A methionine sits near the middle of a helical binding site on FlgB, a flagellar basal body rod protein from an unclassified Planctomycetota bacterium, with threonines, leucines and arginines further along the same helix. What does such a surface ask of a 92-residue minibinder? Every structure and every change in binding described here comes from computation, not experiment.

Target sequence: MAESARIAEYLEAGLRASSLRQAVIANNIANMATPGFRRSTLPFEKAFAEAVARGKPVDHQAVLRHIVQPRTGDLNPFGNDVHIDTEVGELVKNSMLYTTYARLLNRMYRQMELAMAPPGA

Starting binder: MSEEEEEKLTREEILEVIKEAAKDNKRPIIDYGIRSGRHKEDIMEYFEENLELLFELVLPIVDADEGAEEIEIDDEDILEEFEKVYDKFDKK

Here is the predicted structure of the unmutated complex.
Amino acid sequence: MAESARIAEYLEAGLRASSLRQAVIANNIANMATPGFRRSTLPFEKAFAEAVARGKPVDHQAVLRHIVQPRTGDLNPFGNDVHIDTEVGELVKNSMLYTTYARLLNRMYRQMELAMAPPGA
Amino acid sequence: MSEEEEEKLTREEILEVIKEAAKDNKRPIIDYGIRSGRHKEDIMEYFEENLELLFELVLPIVDADEGAEEIEIDDEDILEEFEKVYDKFDKK
Repeated sequence: MAESARIAEYLEAGLRASSLRQAVIANNIANMATPGFRRSTLPFEKAFAEAVARGKPVDHQAVLRHIVQPRTGDLNPFGNDVHIDTEVGELVKNSMLYTTYARLLNRMYRQMELAMAPPGA
Repeated sequence: MSEEEEEKLTREEILEVIKEAAKDNKRPIIDYGIRSGRHKEDIMEYFEENLELLFELVLPIVDADEGAEEIEIDDEDILEEFEKVYDKFDKK
């Protein structure tokens, strides 16, 4: 009965999480010449999958708590760990996920619209 | 009005959407790999890993009520198309 609404909510949450990660990556890129800056990442996939498996809502504030500074990369000449090829790779990976959520959500909404249409409309 | 049972997204529809999203990102992935100085095989593996991640993350959303069975992923034509684009348009 409410399964389609629940699925749409998860797809919306995935879309919002991937949009937030795009902003995180953009912030890294904006600071590629900032001395002492440390890049952040947003590895939301595991927590998202766990919420889905348990039938629990995805809490947007909990997603924010998964923003981390891994500190695993070499420092560039400015003394920060931003490398443009790394950030572009993360952006491309995130784009695939964002596109998938967006297309599925659009398909879900179109199916819901057809199911709600009055007879003869 | 009685509430009709909604037609769910099928596993096949999800697979199709995932494949289309992957196909849309062929060029950015190739550009990323070349810019990073990576060999073709590494770029192909990166693409395949991201495709697998999409399946692992997305399928449970719509298979939560189960009945899901393992579907053989026909990714061979996607990988061949990716390689063709790499060989033809990856350089400037």

That methionine is the target's Met96. The binder's first helix runs past it, from target Gly89 to Leu104, and its second helix reaches across to target Ile7, Tyr10 and Phe48. Each mutant is compared with the parent sequence, meaning the best design up to that point.

## Mutant 1: E6V

How would you categorise E6V: affinity-enhancing, affinity-reducing or affinity-neutral?

Result: Affinity-reducing, by prediction. Glu6, in the binder's opening loop, has no lasting contact, whereas valine rests against target Ser4. Elsewhere, binder Tyr46 gains target Lys93, but binder Lys8 loses its salt bridge to target Glu3, and packing against target Val92 and Leu104 thins. The new contacts apparently fail to repay those losses, and Glu6 stays.

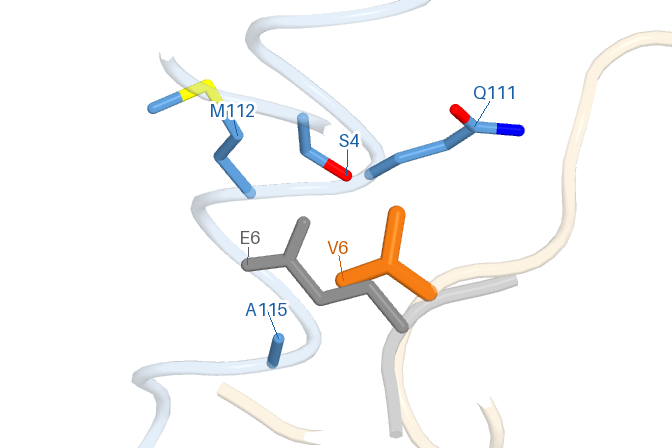
E6V near target Ser4, Gln111, Met112 and Ala115, with the old side chain gray, the new one orange and target residues blue. Here and below, any dashes link polar atoms that lie close in one sampled model; the discussion ignores those that don't recur across predictions.

## Mutant 2: L9I, R35L, L57R

If the binder carried L9I, R35L and L57R, would its binding get stronger?

Result: No, it is predicted to weaken sharply, and no reliable complex emerges. In the parent sequence, Leu9 lies against target Leu104, Arg107 and Met108, Leu57 meets target Glu45 and Leu97, and Arg35 has no regular partner. A charge beside target Leu97 could be costly, but the three mutations cannot be judged separately. None is kept.

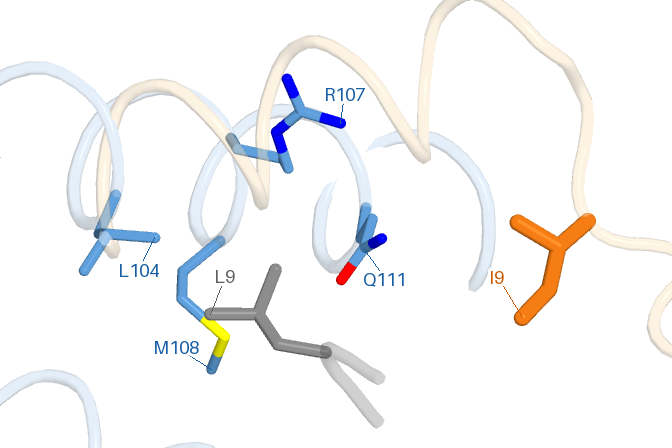
L9I laid onto the parent's pose, with target Leu104, Arg107, Met108 and Gln111.

## Mutant 3: I61N

Is I61N tolerated without loss of affinity?

Result: No, much of the predicted affinity is lost. Ile61, on the binder's second helix, nestles among target Ile7, Tyr10, Leu11, Phe48 and Val52. The asparagine mutant cannot be placed with confidence, probably because an amide gives up water for little return in such oily surroundings.

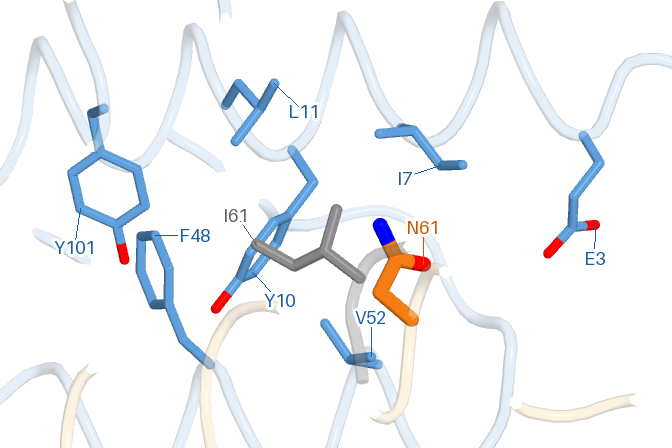
I61N among target Ile7, Tyr10, Leu11, Phe48 and Val52.

## Mutant 4: A64G

Does A64G leave binding intact?

Result: Yes, modelled binding is essentially untouched. Neither alanine nor glycine at this binder loop position keeps hold of the target, so the methyl group seems dispensable. With nothing gained, the parent sequence stands.

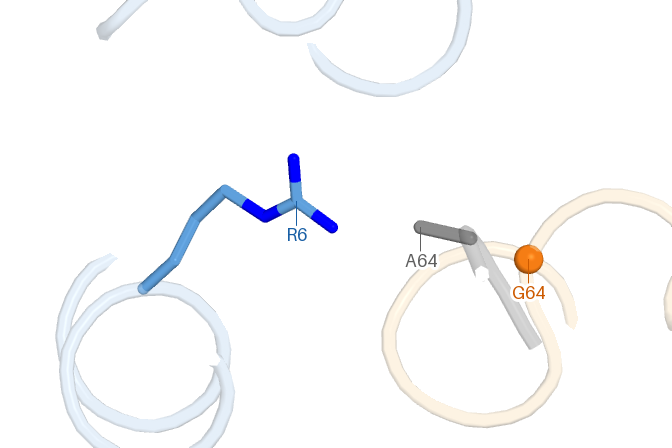
A64G with target Arg6.

## Mutant 5: M1I

Is M1I affinity-enhancing, affinity-reducing or affinity-neutral?

Result: Affinity-neutral in the prediction, and not adopted. The binder's first residue makes no persistent contact in either form. Binder Leu9 slips off target Leu104, and binder Val17 off target Thr100, at no evident cost.

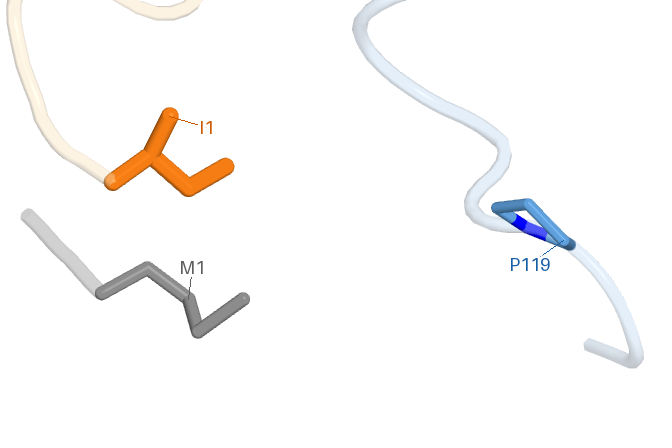
M1I with target Pro119.

## Mutant 6: L9H

Would a binder carrying L9H hold the target more tightly?

Result: No, its grip is expected to weaken instead. The binder's loop leucine lies against target Leu104, Arg107 and Met108, and histidine maintains none of this. Contacts with target Glu3 and Val92 also go, while others form at Gly89 and Met96. A polar ring presumably suits this greasy patch less well, and Leu9 remains.

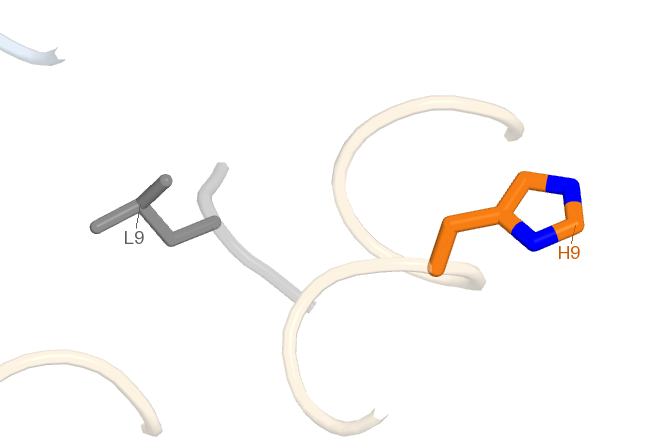
L9H with the old binder laid onto the new pose and no target residue near enough to draw.

## Mutant 7: I29T

Can the binder take I29T without losing affinity?

Result: No, computed affinity drops steeply. Ile29, on the binder's first helix, covers target Val92 and Met96, and with threonine there is no dependable bound arrangement. Threonine keeps the branched shape but is smaller and carries a hydroxyl, which suggests that nonpolar bulk matters here.

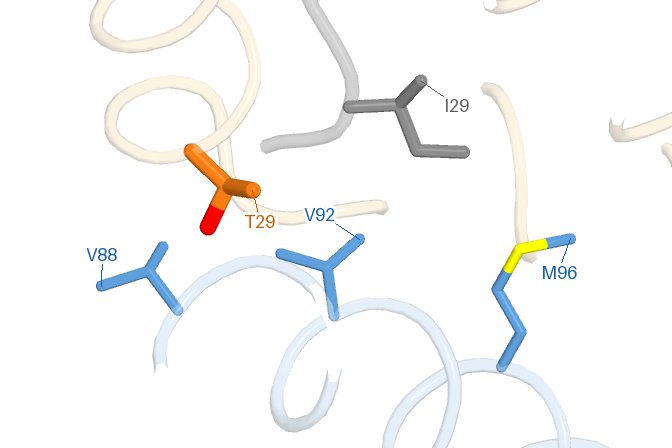
I29T laid onto the parent's pose, with target Val88, Val92 and Met96.

## Mutant 8: F47L

Does binding survive F47L?

Result: Yes, and it is predicted to improve. Neither side chain at this position on the binder's second helix steadily touches the target. Elsewhere, binder Tyr46 gains target Lys93 and binder Val58 gains target Leu104, while the opening loop lets go of target Glu3 and Leu104. The helix may settle differently, but the contacts give no clear explanation. F47L enters the parent sequence.

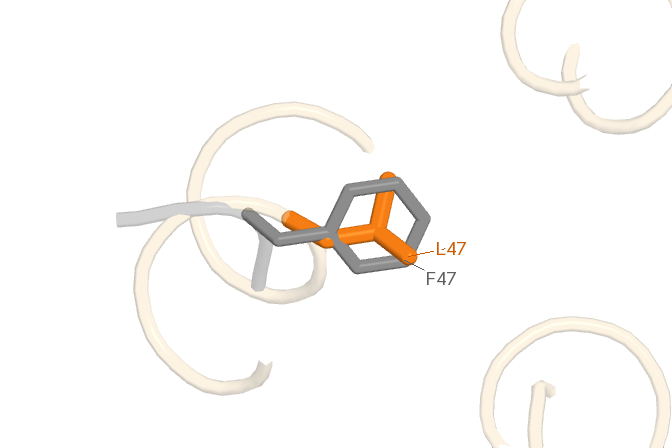
F47L, with no target residue close enough to draw.

## Mutant 9: E20R

Where does E20R belong: affinity-enhancing, affinity-reducing or affinity-neutral?

Result: Strongly affinity-reducing, as modelled. Glu20, on the binder's first helix, lies against target Arg103, and the arginine mutant finds no convincing placement. Setting one positive charge against another is a likely cause, so glutamate stays.

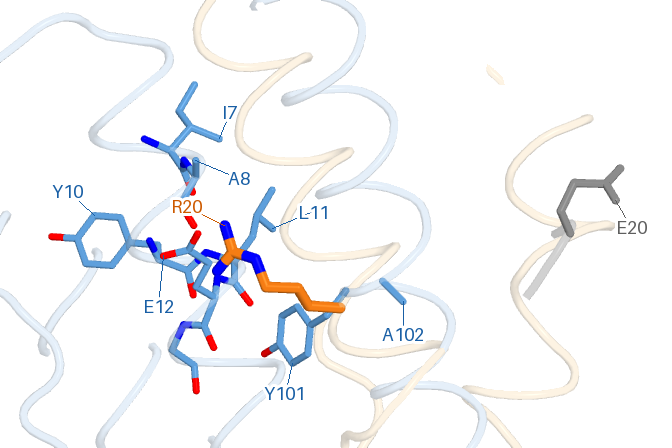
E20R laid onto the parent's pose, with target residues including Ile7, Tyr10, Leu11 and Tyr101.

## Mutant 10: V58M

If the binder carried V58M, would it bind more strongly?

Result: Yes, predicted binding gets stronger. Val58, on the binder's second helix, reaches target Leu104, whereas methionine spans Thr100, Tyr101 and Leu104. Its longer, flexible nonpolar chain plausibly fills space that valine leaves open. V58M joins F47L in the parent sequence.

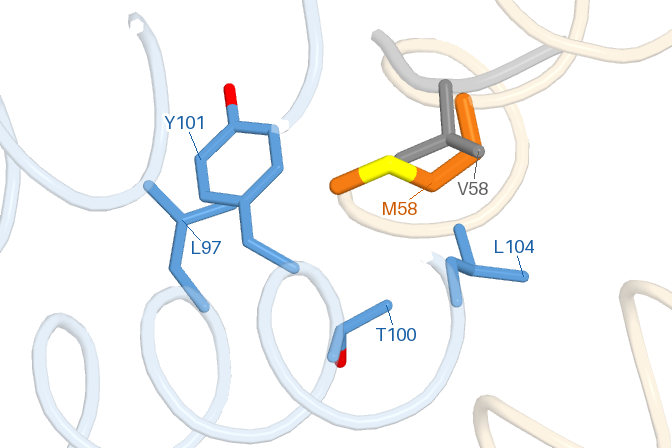
V58M beside target Leu97, Thr100, Tyr101 and Leu104.

## Mutant 11: E7W, A21Y, N50Q

Are E7W, A21Y and N50Q tolerated together?

Result: No, the predicted loss of affinity is large. In the binder's loop, Trp7 trades glutamate's hydrogen bond to target Ser4 for packing against Arg107, Met108 and Gln111. Binder Tyr21 meets target Met96 and Thr99, where alanine meets Thr99 and Thr100. Binder Gln50 only grazes target Met96, where asparagine rests on both Lys93 and Met96.

Some packing appears elsewhere, but binder Glu20, Asp24 and Asn25 lose contacts with target Arg103, Thr99 and Ser95 respectively. The bulky tyrosine might displace the first helix, although no mutation is tested alone. All three are dropped.

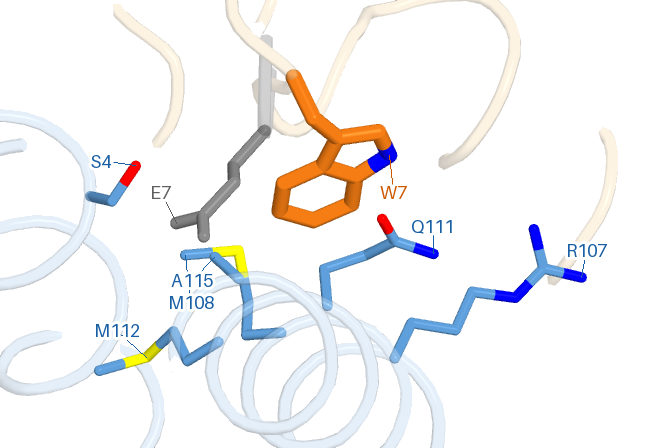
E7W with target Ser4, Arg107, Met108 and Gln111.

## Mutant 12: E7K

Does E7K leave binding intact?

Result: Yes, computed binding hardly moves. Binder Glu7 hydrogen-bonds to target Ser4, while lysine merely brushes target Gln111. That bond seems to contribute little, perhaps because water readily replaces it. The parent sequence is unchanged.

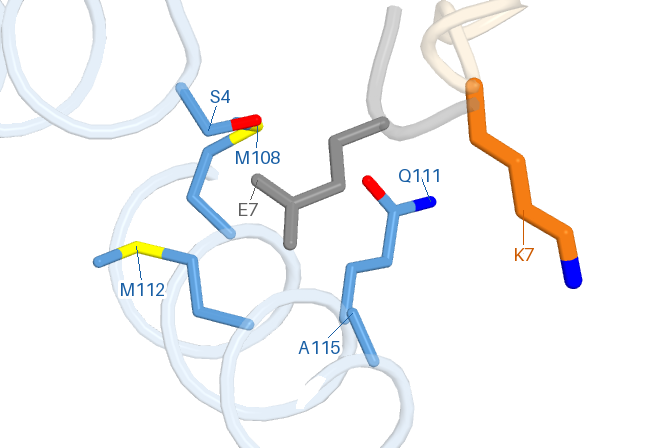
E7K with target Ser4, Met108, Gln111, Met112 and Ala115.

## Mutant 13: E4K

Would you call E4K affinity-enhancing, affinity-reducing or affinity-neutral?

Result: Affinity-neutral, by prediction. This binder loop position has no stable partner on the target with either charge. Binder Val62 picks up target Ile7 without noticeable benefit, and the mutation is left behind.

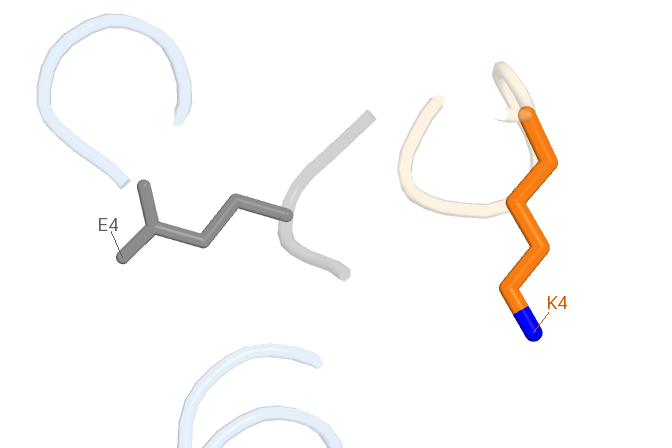
E4K with the old binder laid onto the new pose and no target residue within drawing range.

## Mutant 14: N25T, L47N, L57G

Would N25T, L47N and L57G together strengthen binding?

Result: No, it is expected to weaken greatly, and the complex becomes uncertain. In the parent sequence, Asn25 hydrogen-bonds to target Ser95 and Thr99 and leans on Met96, Leu47 skims target Met96, and Leu57 rests against target Glu45. Threonine may miss those bonds, asparagine removes nonpolar surface, and glycine tends to loosen a helix. Any of these could contribute, and none is retained.

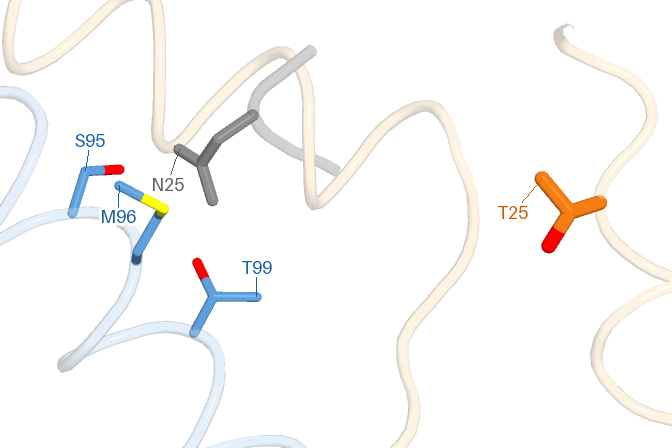
N25T laid onto the parent's pose, with target Ser95, Met96 and Thr99.

## Mutant 15: E20L

Is E20L tolerated without loss of affinity?

Result: No, predicted affinity falls a long way. Binder Glu20 now forms a salt bridge with target Arg103 as well as lying against it, and the leucine mutant has no trustworthy bound position. Since neutral leucine fares badly too, repulsion cannot be the whole story at this position. The acid itself appears to matter.

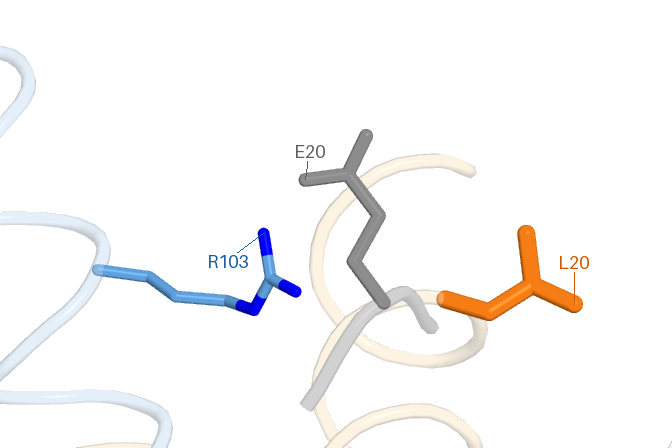
E20L laid onto the parent's pose, with target Arg103.

## Mutant 16: E4D, I29V, F89L

Do E4D, I29V and F89L leave binding intact?

Result: No, they severely impair modelled binding, leaving no reliable complex. Of the original binder residues, only Ile29 steadily touches the target, at Val92 and Met96. Harm from shortening it would agree with I29T, but replacing Phe89 on the binder's third helix could also disturb the fold. The cause stays open, and the mutant is set aside.

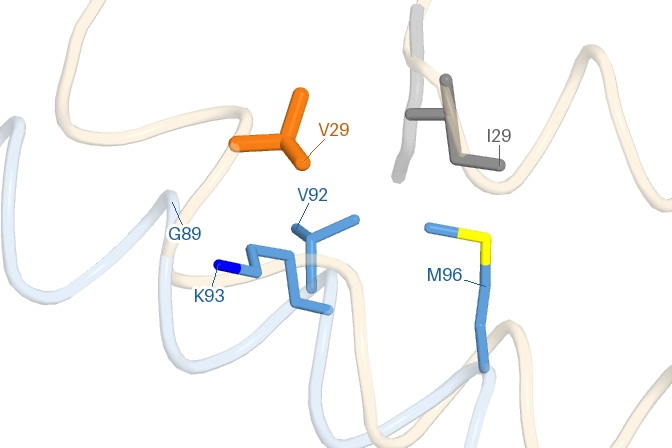
I29V laid onto the parent's pose, with target Gly89, Val92, Lys93 and Met96.

## Mutant 17: E13K

Which describes E13K: affinity-enhancing, affinity-reducing or affinity-neutral?

Result: Affinity-reducing, by a wide predicted margin. Glu13, on the binder's first helix, makes a salt bridge with target Arg107, and the lysine mutant cannot be positioned with assurance. Reversing the charge probably turns attraction into repulsion.

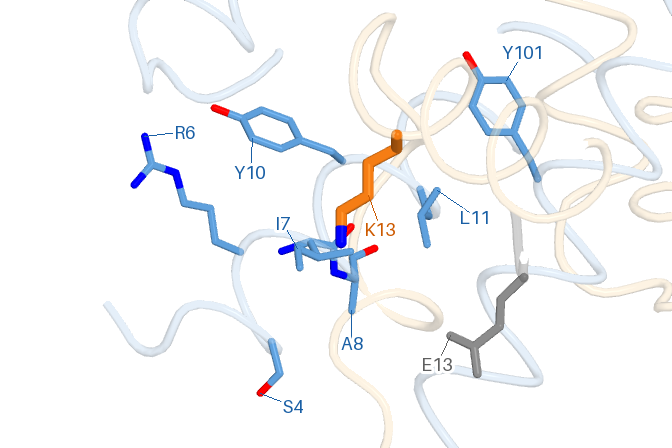
E13K laid onto the parent's pose, with target residues including Ser4, Arg6, Ile7 and Tyr10.

## Mutant 18: E13D, A21T, D75I

If the binder carried E13D, A21T and D75I, would its binding get stronger?

Result: Yes, it is predicted to strengthen. Binder Asp13 keeps the salt bridge to target Arg107 and also packs against it. Binder Thr21 retains alanine's contact with target Thr99, exchanges Thr100 for Met96 and adds a hydrogen bond to Arg103. Position 75, on the binder's third helix, has no steady contact before or after.

Binder Leu9 and Ile14 also gain target Leu104, and binder Val17 gains target Thr100, while binder Glu7, Glu20 and Asp24 give up some contact. The first helix may be seated better, but no single mutation can claim the credit. All three are carried forward.

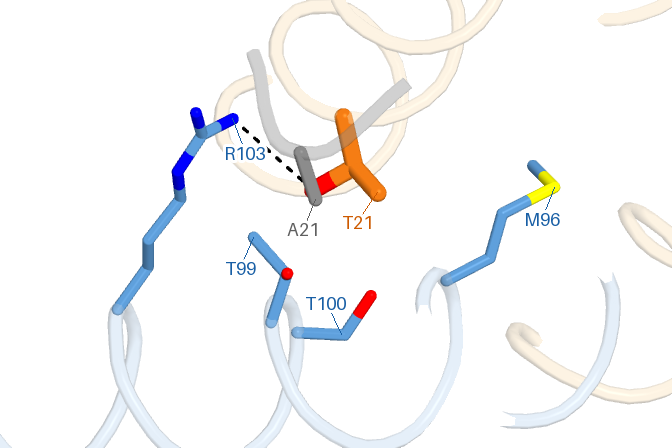
A21T beside target Met96, Thr99, Thr100 and Arg103.

## What does this target want?

The best design overall is mutant 18, which carries E13D, A21T, F47L, V58M and D75I. Its predicted binding is far better than that of the starting binder, and its interface is modelled with confidence.

Final binder: MSEEEEEKLTREDILEVIKETAKDNKRPIIDYGIRSGRHKEDIMEYLEENLELLFELMLPIVDADEGAEEIEIDIEDILEEFEKVYDKFDKK

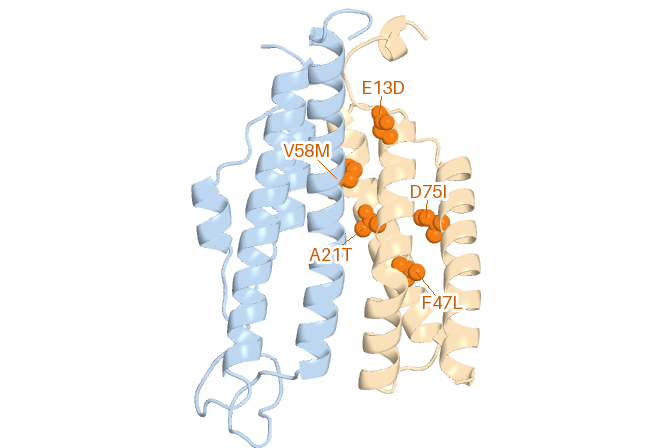
The final complex, with the target pale blue, the binder pale orange and side chains that differ from the start as orange spheres.

The predictions favor acids on the binder's first helix, facing target Arg103 and Arg107: glutamate or aspartate at 13, and glutamate at 20. At binder position 21, they accommodate a small side chain, either alanine or hydrogen-bonding threonine, though threonine is only tested alongside other mutations.

They also favor nonpolar binder side chains with enough reach: Leu9 against target Leu104 and Met108, Met58 across target Thr100, Tyr101 and Leu104, and Ile61 among target Ile7, Tyr10, Phase-matched by Phe48 and Val52. Binder Ile29 is worth keeping, although its earlier packing against target Val92 and Met96 is not a steady feature of the final model. Leucine is preferred to phenylalanine at binder position 47, apparently for indirect reasons.

What should a binder avoid? The predictions argue against a positive charge at 13 or 20, losing the acid at 20, and polar replacements at 9, 29 or 61. The single mutations tried at binder loop positions 1, 4, 7 and 64 make little predicted difference, and valine at 6 shows that an added contact need not improve a design.